# Fitting a nanobody to a surface of leucines and carboxylates

A surface that mixes hydrocarbon with charge makes conflicting demands on a binder. Its nonpolar patches are best buried, yet any charged group covered along with them loses water and needs a partner in return. The target here, a DUF1508 domain-containing protein from Oceanospirillales, presented such a site: strands and loops in which leucines and glycines lay among acidic side chains and a lysine.

The target sequence: MPFTFEISPAEQGLQHFRLLDGQGNTLILGGEYETKELTESVIQKVRVGSMMSQFIAKCATPDGGMFFVIKDESGTVLAKSELFENEMDFNNTLHKVRESACIAQISYS

The starting binder, a nanobody of 115 residues: QVQLVESGGGLVQAGGSLRLSCAASGFGDRILSMAWYRQAPGKEREWVAAIRASDGSTKYADSVKGRFTISRDNAKNTVYLQMNSLKPEDTAVYYCYVLTLYDYWGQGTQVTVSA

Modelled complex:
Amino acid sequence: MPFTFEISPAEQGLQHFRLLDGQGNTLILGGEYETKELTESVIQKVRVGSMMSQFIAKCATPDGGMFFVIKDESGTVLAKSELFENEMDFNNTLHKVRESACIAQISYS
Amino acid sequence: QVQLVESGGGLVQAGGSLRLSCAASGFGDRILSMAWYRQAPGKEREWVAAIRASDGSTKYADSVKGRFTISRDNAKNTVYLQMNSLKPEDTAVYYCYVLTLYDYWGQGTQVTVSA
Repeated sequence: MPFTFEISPAEQGLQHFRLLDGQGNTLILGGEYETKELTESVIQKVRVGSMMSQFIAKCATPDGGMFFVIKDESGTVLAKSELFENEMDFNNTLHKVRESACIAQISYS
Repeated sequence: QVQLVESGGGLVQAGGSLRLSCAASGFGDRILSMAWYRQAPGKEREWVAAIRASDGSTKYADSVKGRFTISRDNAKNTVYLQMNSLKPEDTAVYYCYVLTLYDYWGQGTQVTVSA
């Protein structure tokens, strides 16, 4: 099943996005943006950044959860992944995101 | 707008119990994790407990394991910290933390455990 970027309304007319797997689970969480057009432009940066290792960093929470972030060329974090408890799940998901986010279609809810 | 409101702190005798609440509003389904941290006077802030939004799984720092329980009410988007068998070393300001794309911190609520 292909991954999908979902753009959804947030409060006060803002928009946010998530990258979903084929079962609807959140893989990547984005920020909040003033318009759908701005949200789409950030998604495009995430698509590009997902293919480029220099824009991807591995992070950890103090409780040992692992996640990755995708950044733009200025170093701004554009998206965070879900939290993983083991390296196998982390690596498998990162690999799939790097292969599939660039072609993930946008849906609106 | 997003908002974190903590409550439930106070003064309690050693061996007693308190329940902290953190009401998180405006986050929708953008939450990855919710957690409690604490900071005692003269010490660095330390992680206490966390709950994952995806599956509700929980983790605890060793110093509180078996005594503290984190839980979440998804309908209210509220996280709780049930603190039992309190010790003077649990005295600290307790902070609610919500992880999204961004880090959000509450204002803190004081817990004081007297001998």

None of these binders was made or assayed, and all structures and binding effects were computed. Residues are numbered sequentially along each chain, without an antibody numbering scheme. In each round a script applied one or more swaps to the parent sequence, meaning the best design up to that point.

## Round 1: R30K

Replacing R30 in the binder's CDR1 with lysine made predicted binding much weaker. The arginine had rested against target H16 and E32, forming a salt bridge with the latter, whereas the variant could not be placed reliably on the target. Lysine keeps the charge but lacks the flat guanidinium group and its spread of hydrogen-bond donors, so charge alone was apparently insufficient.

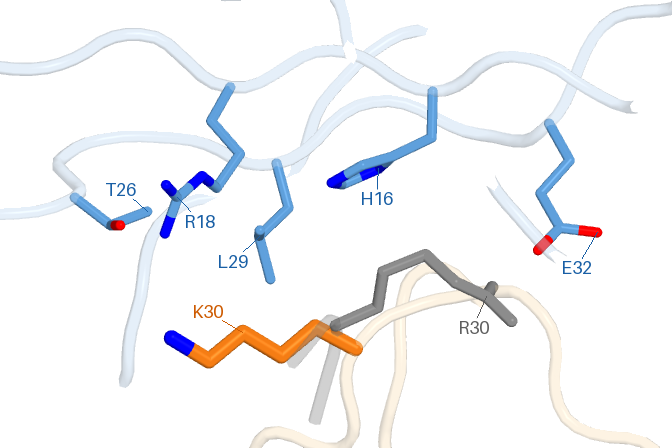
R30K near target H16, R18 and E32, with the old side chain in gray, the new one in orange and target residues in blue. Here and below, any dashes link polar atoms that lie close in one sampled model; some don't hold up in repeat predictions, and the text doesn't count them.

## Round 2: G26Y, S54T, L99I and Y102H

These four swaps, spread over all three CDRs, were expected to hurt badly. Binder G26 and S54 had only grazed target E11 and E82, respectively, while L99 had leaned on target L83 and Y102 on target G31. No dependable model of the new complex emerged, and the loss could not be assigned to any one swap.

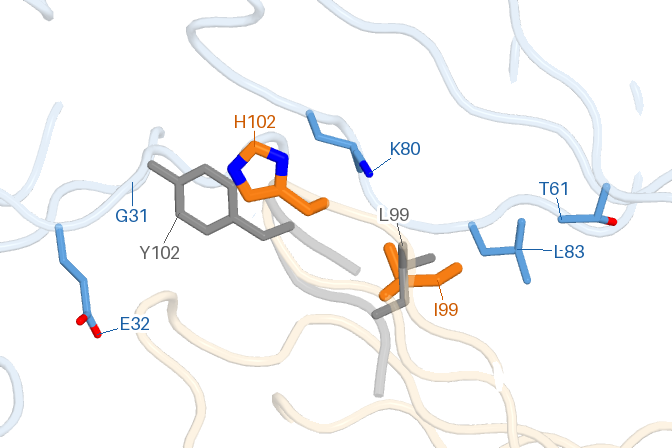
L99I and Y102H, shown with target G31, E32, K80 and L83.

## Round 3: S33E, L99E, L101F and Y102D

Predicted binding was weaker with this set of CDR1 and CDR3 swaps. Binder E99 kept the leucine's contact with target L83 and added a salt bridge to target K80. F101 spread to target L29 and V77 but lacked the leucine's backbone hydrogen bond to K80, and D102 gave up the tyrosine's contact with target G31.

Where binder S33 had brushed L83, E33 pressed against it and brought a negative charge close to target D63, which also lost its salt bridge to binder R52. Repulsion was a plausible cost, though the four swaps could not be separated.

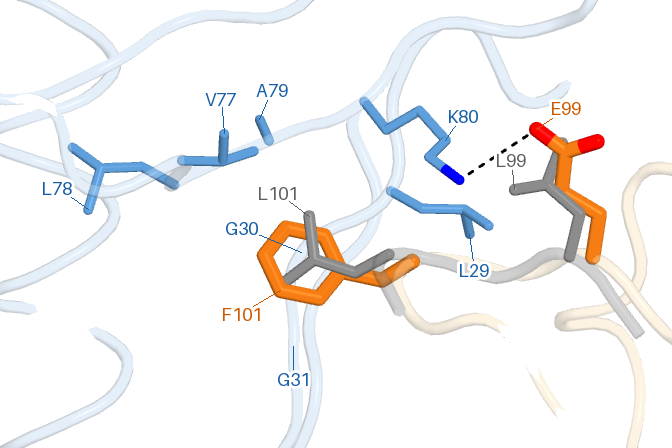
L101F and L99E beside target L29, G30, G31 and V77 through K80.

## Round 4: R30P, T100D, L101Y and Y102R

One swap in CDR1 and three in CDR3 together gave far weaker predicted binding, with no trustworthy binding geometry. The binder lost the arginine that had paired with target E32. It also changed T100 and L101, both hydrogen-bonded through the backbone to target K80, and Y102, which had covered target G31. Any of these disturbances could have contributed.

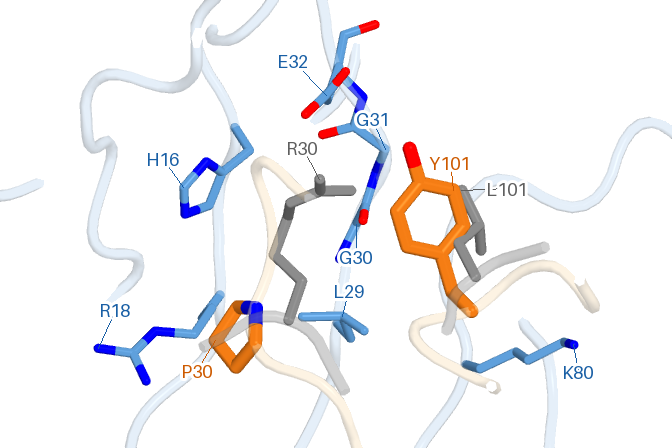
L101Y and R30P, laid onto the earlier design's pose, near target H16, G30, G31, E32 and K80.

## Round 5: R30T, T100D, L101Y and Y102K

A related combination was also expected to hurt severely, and its position on the target was unresolved. Threonine spared CDR1 the backbone constraint of proline but could not replace the salt bridge from binder R30 to target E32. Since both rounds removed that arginine and shared T100D and L101Y, the cause remained open.

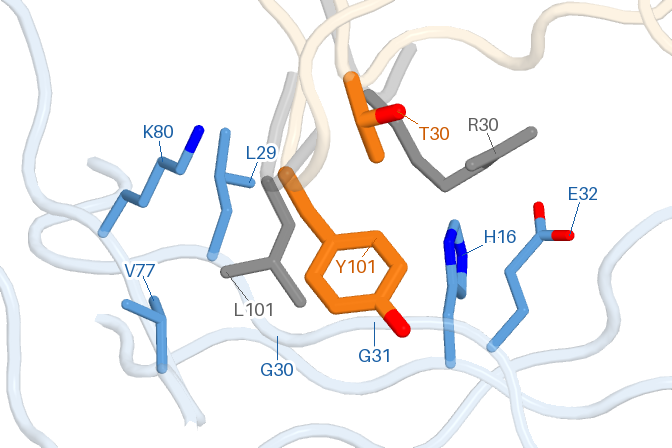
L101Y and R30T with target H16, L29, E32, V77 and K80.

## Round 6: T100Q

Glutamine at CDR3 position 100 weakened predicted binding. Its backbone hydrogen bond to target K80 matched the threonine's, and binder Y102 gained one to the backbone of target V77, but binder D103 lost its salt bridge with K80. The compact, branched threonine may have helped set the shape of the loop for its neighbors.

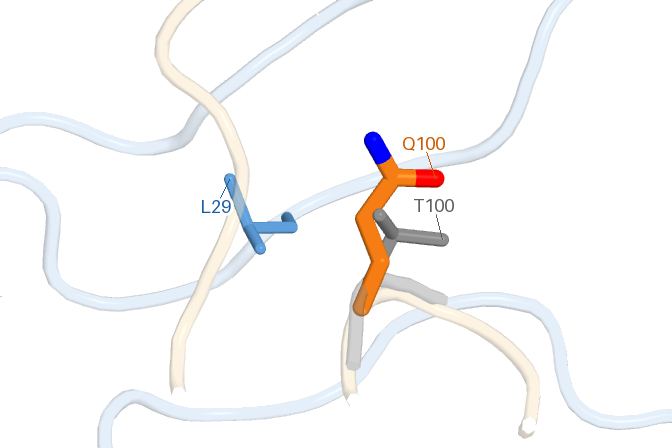
T100Q, shown with target L29.

## Round 7: S33V

With valine in place of S33 in CDR1, predicted binding fell sharply. The serine had made only glancing contact with target L83, and the variant had no convincing docked arrangement. So small a contact did not explain so large a loss, although a branched, wholly nonpolar side chain may have been awkward near the acidic target D63.

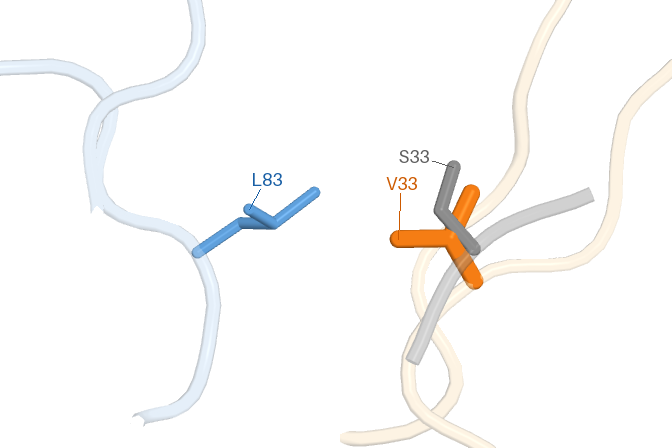
S33V beside target L83.

## Round 8: L101Q

The CDR3 swap L101Q was expected to do substantial harm. The leucine had lain across target G30, G31, L78, A79 and K80, and with glutamine the complex could not be modelled with confidence. Burying an amide costs hydrogen bonds to water, and this patch probably offered too little in exchange.

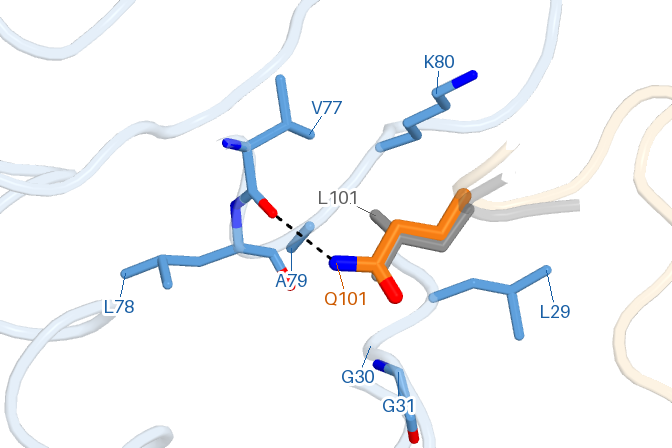
L101Q at the patch formed by target L29, G30, G31 and V77 through K80.

## Round 9: L101F

Phenylalanine at the same position strengthened predicted binding, and this variant became the parent sequence. The ring kept the leucine's contacts with target G30, G31, L78 and A79 and extended to V77, while the backbone hydrogen bond to K80 survived. Glycines leave the main chain exposed, which likely suited a flat nonpolar ring.

Nearby, binder Y102 gained a hydrogen bond to the backbone of target E32. Binder A50 met target D63, although binder R52 lost its salt bridge there. The result suggested that the loss in round 3 had come from the swaps accompanying L101F.

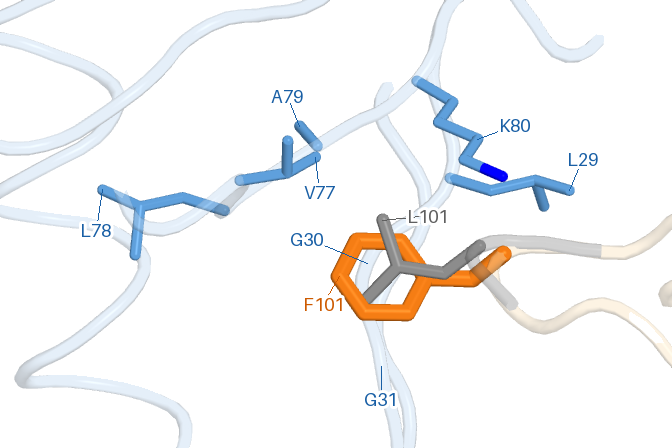
L101F against target G30, G31, V77, L78 and A79.

## Round 10: Y102R

Exchanging Y102 in CDR3 for arginine was expected to hurt. The tyrosine had covered target G31 and hydrogen-bonded to the backbone of target E32, but the arginine found no lasting partner. A nearby carboxylate was evidently no guarantee of a salt bridge, and a new contact between binder L32 and target K80 did not compensate.

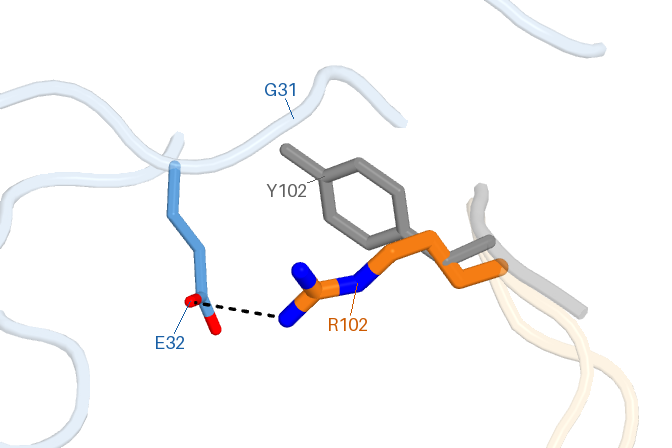
Y102R next to target G31 and E32.

## Round 11: G28A, D29N, S33Y and D55G

Predicted binding became stronger with these three CDR1 swaps and one in CDR2, and all four entered the parent sequence. Binder Y33 went well beyond the serine's light touch on target L83, lying against T61, D63 and L83 and hydrogen-bonding to D63. Its ring and hydroxyl plausibly served both the nonpolar and the acidic parts of this surface.

Binder A28 gave the loop a contact with target A10, while N29 traded the aspartate's salt bridge with target R18 for loose contacts. Binder position 55 had no steady partner before or after. Meanwhile binder R30 left target H16 for L29 and formed a salt bridge with target E82. The gain belonged to the set as a whole.

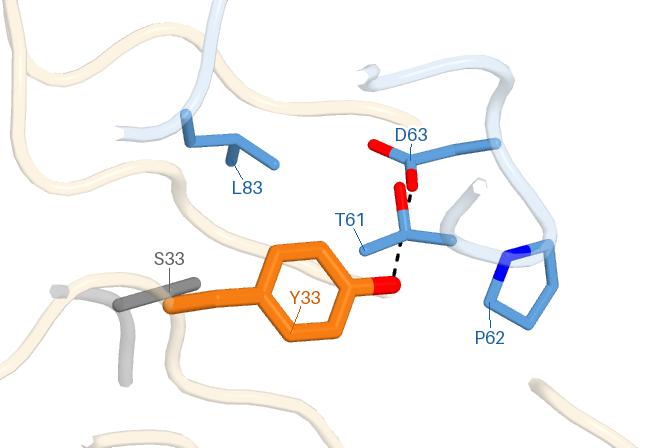
S33Y among target T61, P62, D63 and L83.

## Round 12: N29S, R30S, Y33E and Y102D

This group of CDR1 and CDR3 swaps lowered predicted affinity. Binder S29, like the asparagine, made only faint contacts, and S30 lost the arginine's salt bridge with target E82. Binder E33 still met target L83 but replaced the hydrogen bond to D63 with a close approach of like charges. D102 abandoned target G31 and E32. The two acidic substitutions behaved much as in round 3, though again neither was isolated.

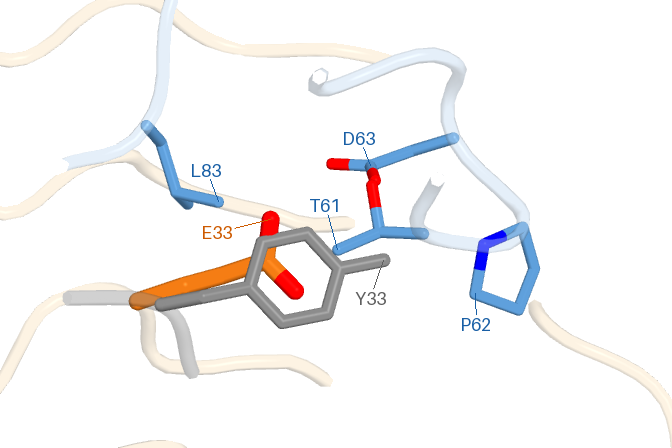
Y33E with target T61, P62, D63 and L83.

## Round 13: L32Y

Much weaker binding was predicted when L32 in CDR1 became tyrosine. Both side chains touched target L29 and E82, so the direct contacts did not account for the drop. Binder R30 no longer lay against E82 and binder L99 lost target F67, hinting that the larger ring had displaced other parts of the interface.

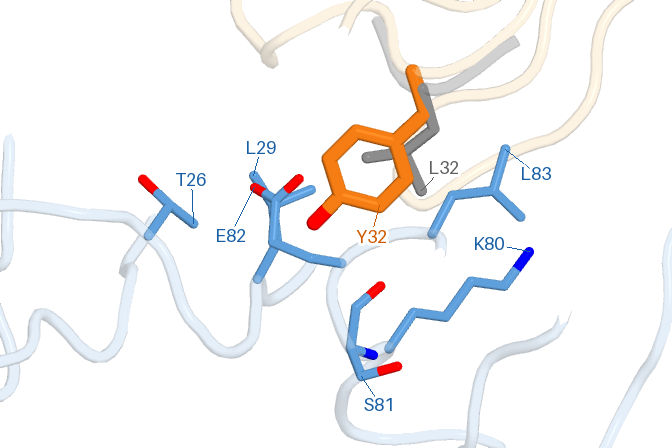
L32Y near target L29, K80, E82 and L83.

## Round 14: Y33Q

Glutamine at CDR1 position 33 left predicted binding about the same, and the parent sequence kept its tyrosine. Q33 preserved the hydrogen bond to target D63 and the contact with L83, though not the one with T61. Elsewhere binder N29 gained a hydrogen bond to target H16, while binder R52 lost one to the D63 backbone. A ring thus seemed dispensable if a neutral donor could reach D63, which valine and glutamate could not offer.

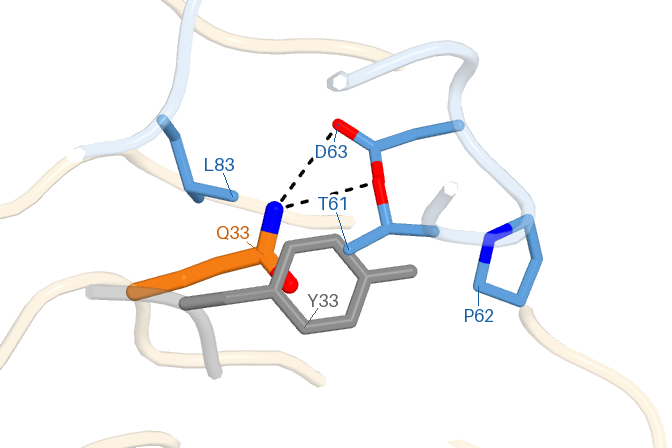
Y33Q beside target T61, P62, D63 and L83.

## Round 15: F101L

Returning CDR3 position 101 to leucine was expected to hurt greatly. The backbone hydrogen bond to target K80 persisted, but the side chain reached only A79 and K80, leaving target G30, G31, V77 and L78. Binder A28 and R30 also lost contacts with target A10 and E82, respectively. Leucine had covered more of the patch in the starting design, so the remodelled CDR1 may have increased reliance on the ring.

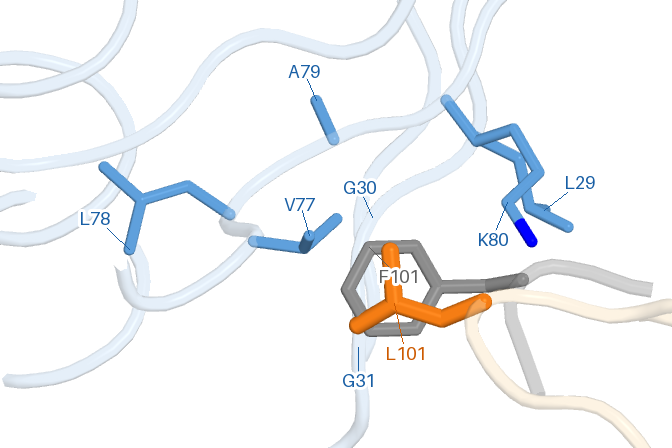
F101L with target G30, G31 and V77 through K80.

## Round 16: K59H

The CDR2 swap K59H gave stronger predicted binding and was carried into the parent sequence. Histidine sat against target D63 as lysine had, and binder F101 gained a contact with target L29. These modest changes did not clearly explain the gain. The lysine had no steady salt bridge in the parent sequence, so a less flexible side chain may have covered the same spot at lower cost.

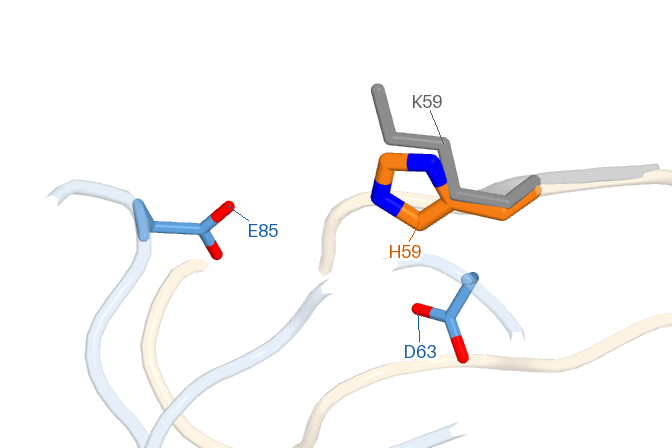
K59H near target D63 and E85.

## Round 17: F27S, R30G, S54T and S57N

Together, these CDR1 and CDR2 swaps were expected to hurt. Binder S27 made a backbone hydrogen bond to target E11, which the phenylalanine had only skimmed. N57 kept the serine's hydrogen bond to target E85, and T54 lost marginal contacts with target L83 and E85.

Binder G30, however, lacked the arginine's salt bridge to target E82 and scarcely reached L29. Binder A28, N29 and Y33 lost interactions too. This pattern suggested a loosened CDR1, without proving which swap was responsible.

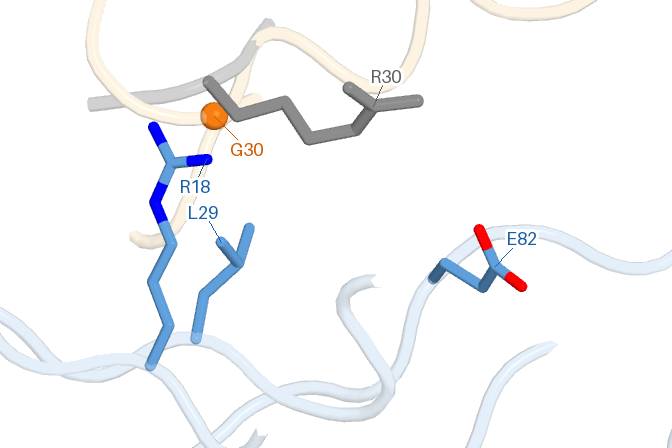
R30G with target R18, L29 and E82.

## The resulting design

The best design was that of round 16, carrying G28A, D29N, S33Y, D55G, K59H and L101F. Its predicted binding was far stronger than that of the starting nanobody, and its interface was modelled with confidence.

Its sequence: QVQLVESGGGLVQAGGSLRLSCAASGFANRILYMAWYRQAPGKEREWVAAIRASGGSTHYADSVKGRFTISRDNAKNTVYLQMNSLKPEDTAVYYCYVLTFYDYWGQGTQVTVSA

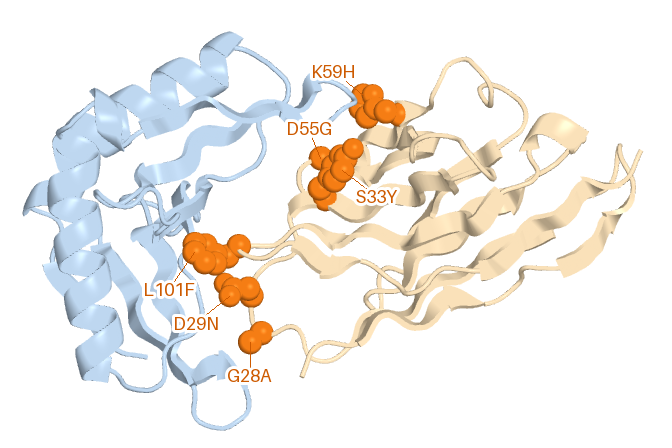
The whole final complex, with the target in pale blue, the binder in pale orange and side chains that differ from the start as orange spheres.

## What the predictions favored at this site

In CDR3, the predictions favored phenylalanine at binder position 101, spread over target L29, G30, G31 and V77 through A79, with its backbone bonded to K80. Around it they retained T100, Y102 against target G31 and E32, L99 against target F67, and D103 paired with K80.

In CDR1, they favored arginine at position 30, paired with a target glutamate, and leucine over tyrosine at 32. Position 33 suited a neutral donor, tyrosine or glutamine, long enough to reach target D63 while touching L83. In CDR2, histidine was preferred to lysine at 59, while R52 engaged target D63 and E85 and S57 hydrogen-bonded to E85.

The predictions argued against lysine at binder position 30, valine at 33, glutamine at 100 or 101, and arginine at 102. Less certainly, because they appeared only in combinations, acidic side chains at 33 and 102 were also disfavored.